The site considered here on ribosomal protein uL22 of Borreliella afzelii poses a mixed chemical problem. Its helices place small nonpolar side chains and tyrosines among lysines and carboxylates, so a binder must cover hydrophobic surface while accommodating nearby charges.

Target sequence: MLVNRRYTAKGKNLPASPKKVRPIADNIRGKSYVKAIAVLCSMPNKGAKLLEKVVKSAASNAMYHNKNLSEDMIFIKMVMVDDGRRRKKIWPRARGRADRLVNRNCHIFVEVDEKKDIKG

Starting nanobody (VHH) sequence: EVQLLESGGGEVQPGGSLRLSCAASGFTFSNAFMSWYRQAPGKQREWVSVIAGSGSSVYAESVKGRFTISRDNAKNTLYLQMSSLRAEDTAVYYCVRLGFAPFHGDGDLEDYWGQGTLVTVKP

All structures, and every gain or loss of binding, are computed rather than measured. Numbering is sequential along each chain and follows no antibody scheme. Mutations are in the binder, and each trial is compared with the parent, the best design so far.

For predicted binding, F33->M with V58->H is very harmful in trial 1. In the parent, F33 of CDR1 lies against target Y33, V34, I37 and E71, and V58 of CDR2 against target K35 and A38. The variant cannot be placed reliably, perhaps because it loses an aromatic face or brings a polar ring into nonpolar packing.

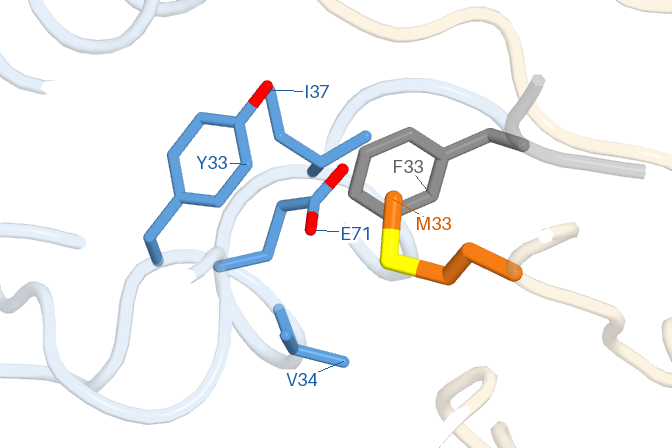
F33->M beside target Y33, V34, I37 and E71, with the old side chain gray, the new orange and target residues blue. Dashes in these pictures mark polar contacts in a single prediction; the text follows the consensus of the predictions, so the two can differ.

Trial 2 puts A52->N and G53->R on the binder: predicted binding is far below the parent's. In CDR2, A52 rests on target V34 and the G53 backbone hydrogen-bonds to target E71. No dependable complex emerges, suggesting that this turn has little room for larger residues.

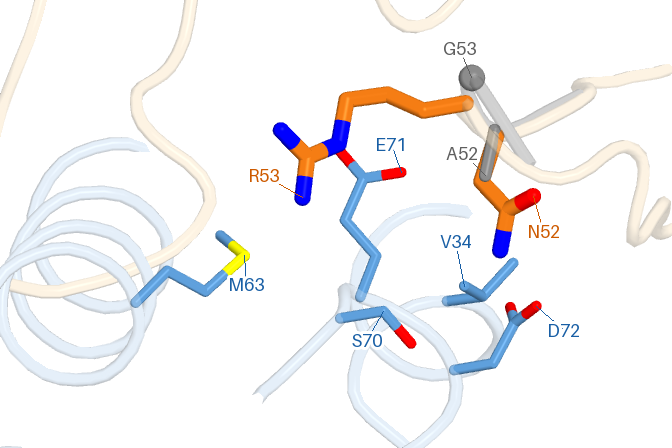
A52->N and G53->R, overlaid on the parent pose, near target V34, E71 and D72.

Introducing F33->V and H104->S in trial 3 is predicted to lower binding. The binder shifts position, and V33 only grazes target A38 and S42, away from the phenylalanine's patch. In CDR3, S104 loses the histidine's hydrogen bond and packing with target Y64. Either loss could contribute.

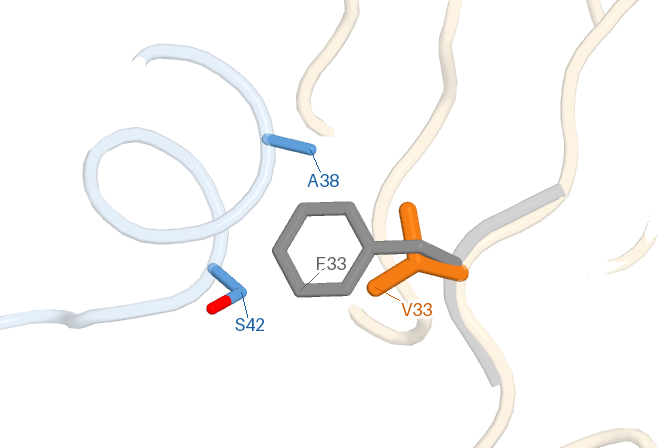
F33->V near target A38 and S42, with the parent overlaid on the new pose.

In trial 4, S56->D with G99->E is expected to weaken binding greatly. The parent's S56 in CDR2 hydrogen-bonds to target D72, and its G99 backbone in CDR3 to target K56. The variant's placement is uncertain, but repulsion between the new aspartate and target D72 is plausible.

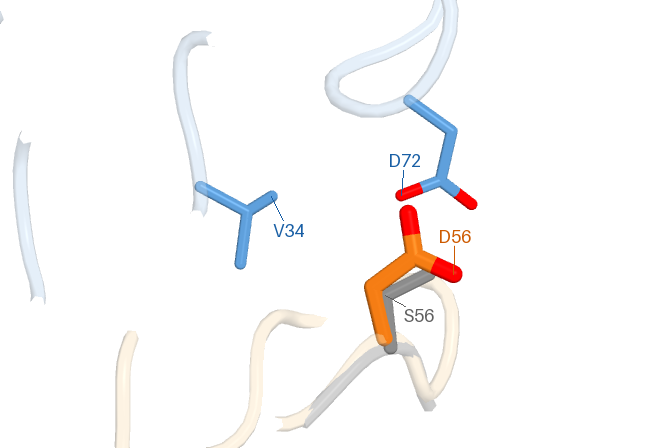
S56->D, overlaid on the parent pose, near target V34 and D72.

Should S54->Y and L98->I be made, as in trial 5, modelled recognition deteriorates sharply. Binder S54 supplies another CDR2 hydrogen bond to target D72, while L98 of CDR3 sits against target C41. Tyrosine's bulk or isoleucine's different branching may spoil the fit, though no reliable arrangement shows which.

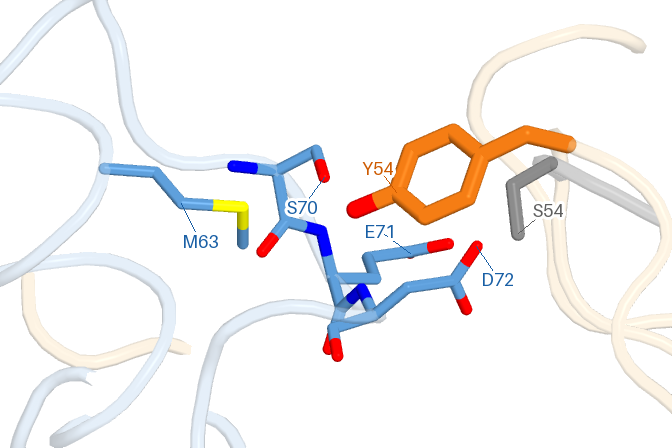
S54->Y, overlaid on the parent pose, near target S70, E71 and D72.

For computed binding, S56->F with L98->D is strongly detrimental in trial 6. The pair removes a hydroxyl partner of target D72 and puts a charge where leucine covers target C41. Both seem chemically mismatched, and the binder finds no well-defined position.

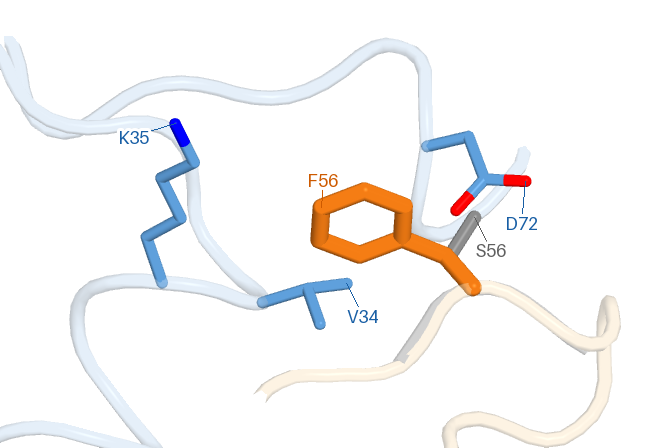
S56->F, overlaid on the parent pose, near target V34, K35 and D72.

Trial 7 places L98->Y and F103->W in CDR3: predicted binding is down steeply against the parent. The original residues contact target C41 and Y64, respectively. Both replacements are larger, so crowding is possible, but the complex is too uncertain to confirm it.

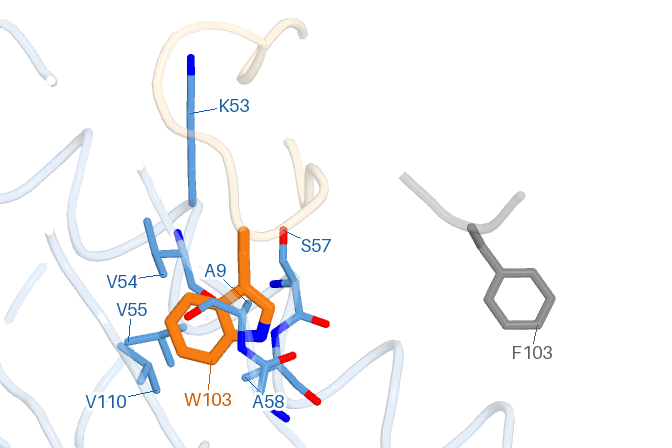
F103->W, overlaid on the parent pose, near target K53, V54 and S57.

Introducing F100->Y and D106->Y in trial 8 is predicted to raise binding greatly. Neither CDR3 position makes a persistent target contact before or after, so direct contacts do not explain the gain, and neither mutation can be credited alone. Both are carried into the new parent.

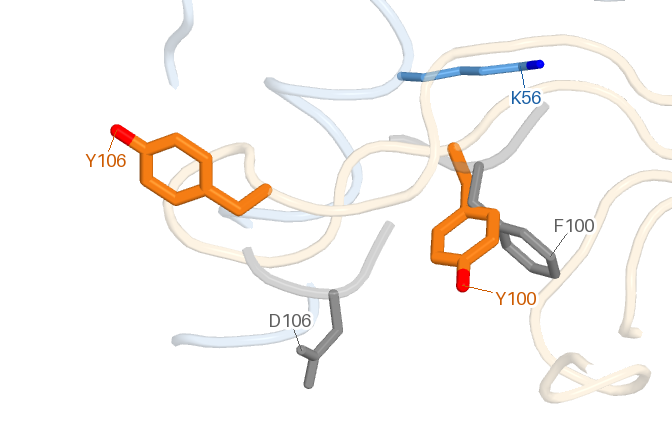
F100->Y and D106->Y, shown with target K56.

In trial 9, S54->R with S56->N is expected to weaken binding severely. Both parental serines hydrogen-bond to target D72; S54 also makes a backbone hydrogen bond with target E71, and S56 touches target V34. The variant has no trustworthy placement, consistent with short hydroxyl side chains suiting this carboxylate better than a long cation or an amide.

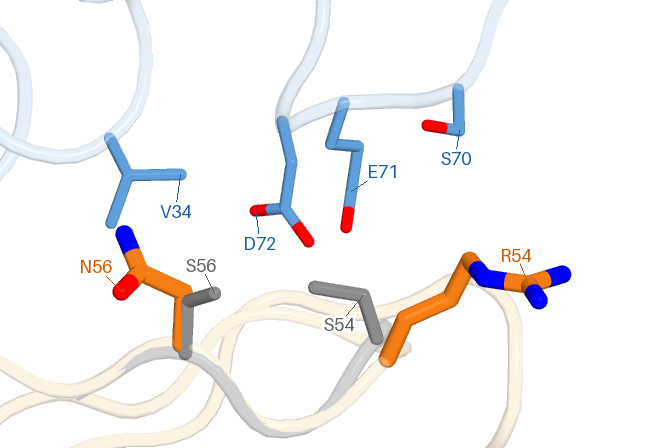
S54->R and S56->N, overlaid on the parent pose, near target V34, E71 and D72.

Should N31->R and F103->Y be made, as in trial 10, modelled recognition improves. R31 in CDR1 only brushes target E71, as the asparagine does. Binder Y103 stays against target Y64 but lacks the phenylalanine's contact with target N61 and backbone hydrogen bond to target S60. Charge attraction from the arginine may help, although the contacts offer no clear explanation. Both mutations join the parent.

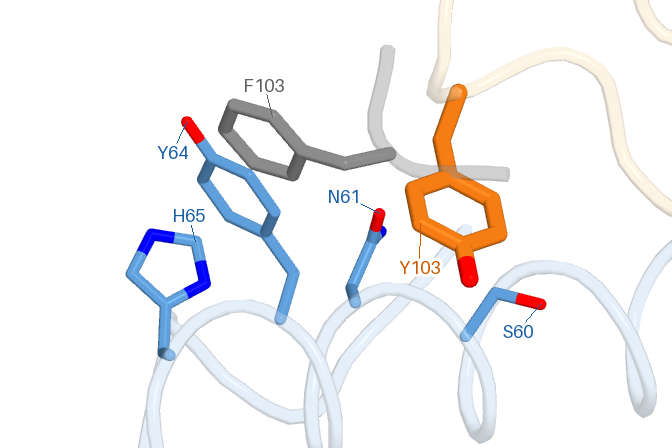
F103->Y beside target S60, N61, Y64 and H65.

For predicted binding, A52->R with A101->E is highly damaging in trial 11. Binder A52 fits against target V34, and A101 of CDR3 against target K56 and S57. No convincing complex forms, possibly because long charged side chains cannot occupy spaces suited to methyl groups.

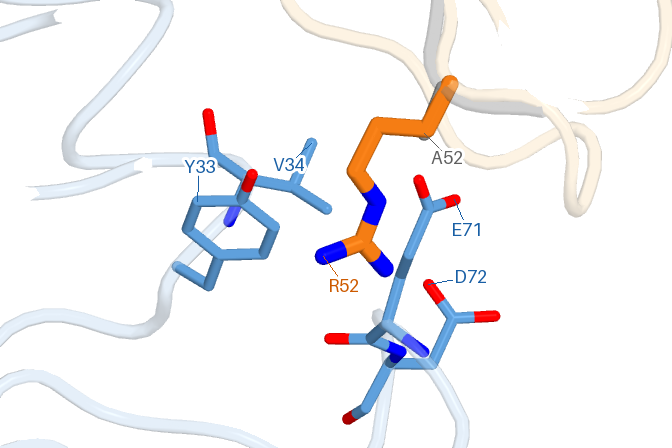
A52->R, overlaid on the parent pose, near target Y33, V34, E71 and D72.

Trial 12 puts G53->E and A101->V on the binder: computed binding falls far below the parent's. E53 keeps the backbone hydrogen bond to target E71 but presses a like charge against it. V101 trades packing on target K56 and S57 for a backbone hydrogen bond to target S60. Repulsion, added bulk or lost packing may be responsible.

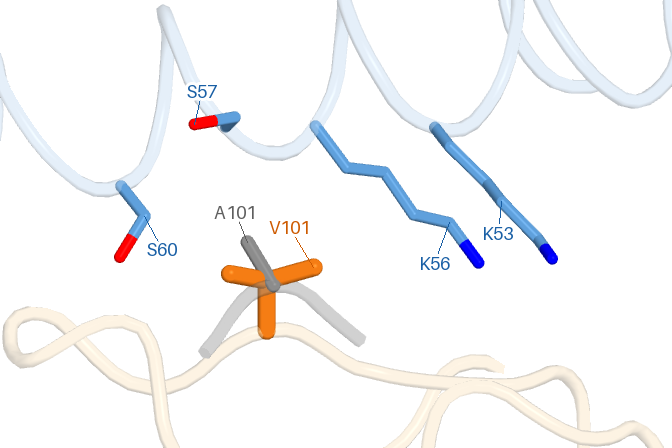
A101->V beside target K53, K56, S57 and S60.

Introducing V58->F and L98->E in trial 13 is predicted to lower binding sharply. A ring replaces the compact valine on target K35 and A38, and a carboxylate replaces the leucine on target C41. With the variant's position unresolved, crowding and the cost of burying charge remain conjectures.

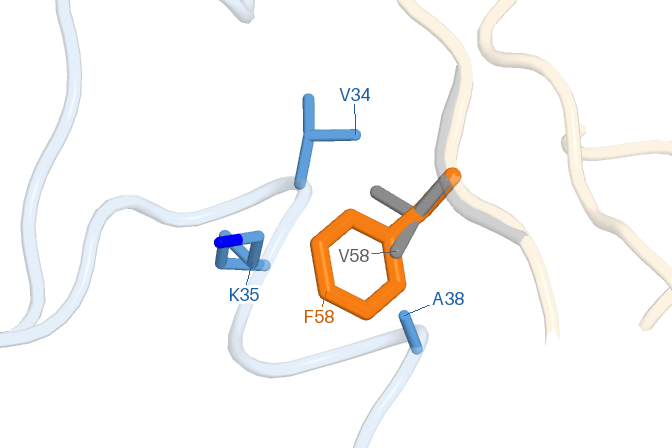
V58->F, overlaid on the parent pose, near target V34, K35 and A38.

In trial 14, S54->Y with L98->Q is expected to weaken binding greatly. Y54 loses the hydrogen bonds to target E71 and D72, retaining a glancing contact with the former. Q98 merely skims target I37, C41, E52 and K56, where leucine sits firmly on the cysteine. Polar and nonpolar attachments both appear to loosen.

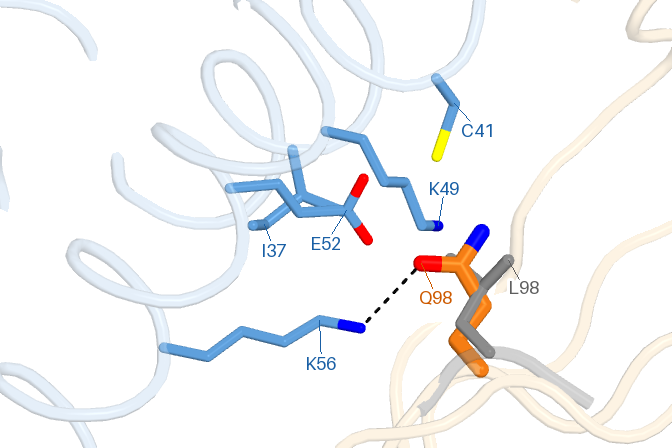
L98->Q beside target I37, C41, E52 and K56.

Should S56->A and Y103->R be made, as in trial 15, modelled recognition deteriorates. A56 rests on target V34 but has no hydroxyl for target D72. R103 still lies against target Y64, so the cost may come from the missing hydrogen bond or from poorer packing without a ring.

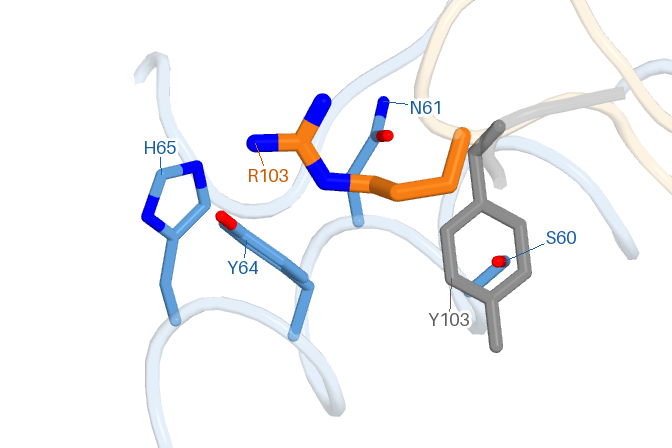
Y103->R beside target S60, N61, Y64 and H65.

For computed binding, G53->N with S56->N is very harmful in trial 16. The parental residues hydrogen-bond to target E71 and D72, respectively. Asparagine can also donate hydrogen bonds, yet the variant cannot be positioned with confidence, suggesting that size and backbone geometry matter here alongside polarity.

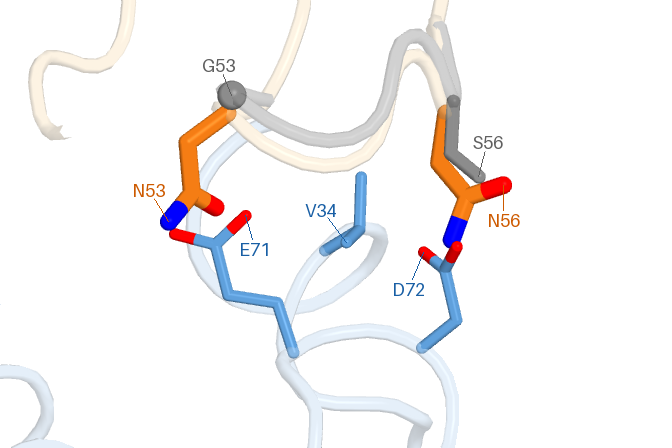
G53->N and S56->N, overlaid on the parent pose, near target V34, E71 and D72.

Trial 17 puts V50->F and H104->Y on the binder: predicted binding drops steeply from the parent's. V50 of CDR2 meets target A38, whereas H104 has no lasting target contact in this parent. No reliable complex results; crowding at binder position 50 is plausible, though untested alone.

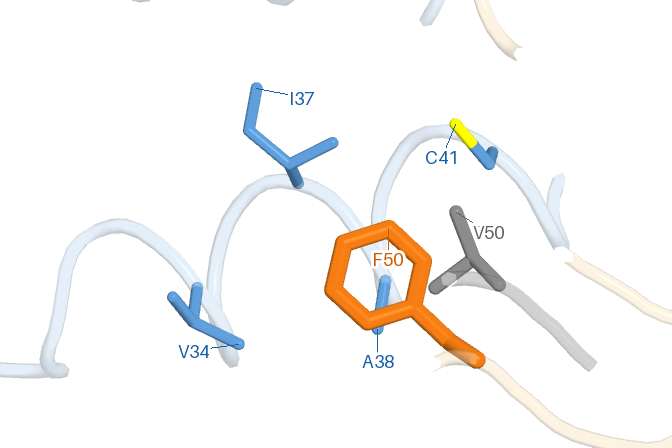
V50->F beside target V34, I37, A38 and C41.

Introducing F33->Y and A101->S in trial 18 is predicted to lower binding greatly. Each adds a hydroxyl to a nonpolar side chain, one facing target Y33, V34 and I37, the other target K56 and S57. The variant's orientation is uncertain, but these contacts may lack room or partners for a hydroxyl.

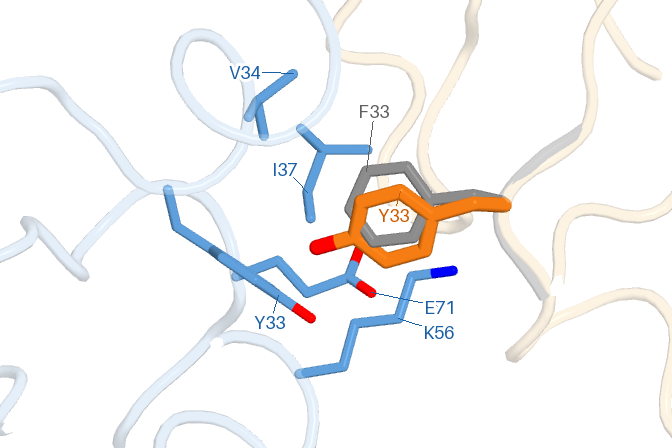
F33->Y, overlaid on the parent pose, near target Y33, V34 and I37.

The best design overall is that of trial 10, carrying N31->R, F100->Y, F103->Y and D106->Y. It is predicted to bind far better than the start, and its interface is modelled with confidence.

Final sequence: EVQLLESGGGEVQPGGSLRLSCAASGFTFSRAFMSWYRQAPGKQREWVSVIAGSGSSVYAESVKGRFTISRDNAKNTLYLQMSSLRAEDTAVYYCVRLGYAPYHGYGDLEDYWGQGTLVTVKP

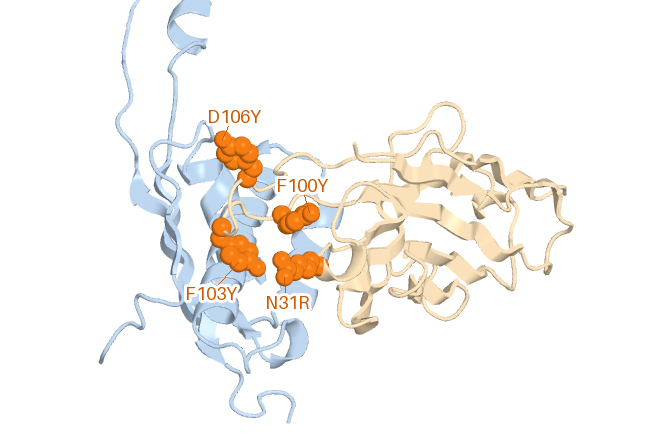
The final complex, with the target pale blue, the binder pale orange and side chains that differ from the start as orange spheres.

The predictions favor a closely fitted nonpolar center: binder F33 on target Y33, V34 and I37, compact A52, V50 and V58 around target V34 and A38, and L98 on target C41. In the binder's framework, W47 covers target A38, C41 and S42, and Y37 hydrogen-bonds to the backbone of target C41, though neither is varied. The acidic target pair E71 and D72 is best met by glycine at binder position 53 and serines at 54 and 56.

In CDR3, the favored design holds small G99 and A101 against target K56, and aromatic Y103 against target Y64. Its untested L109 lies on target K53, and D111, also untested, forms a salt bridge with target K49 while sitting near the like charge of target E52. Binder Y100 and Y106 are favored together despite lacking steady contacts, as is R31 together with Y103.

Because the mutations come in pairs, preferences at single positions remain inferences. Within that limit, the predictions argue against enlarging the small CDR2 residues, placing acids beside target E71 and D72, and changing the shape or polarity of binder F33, L98 and A101.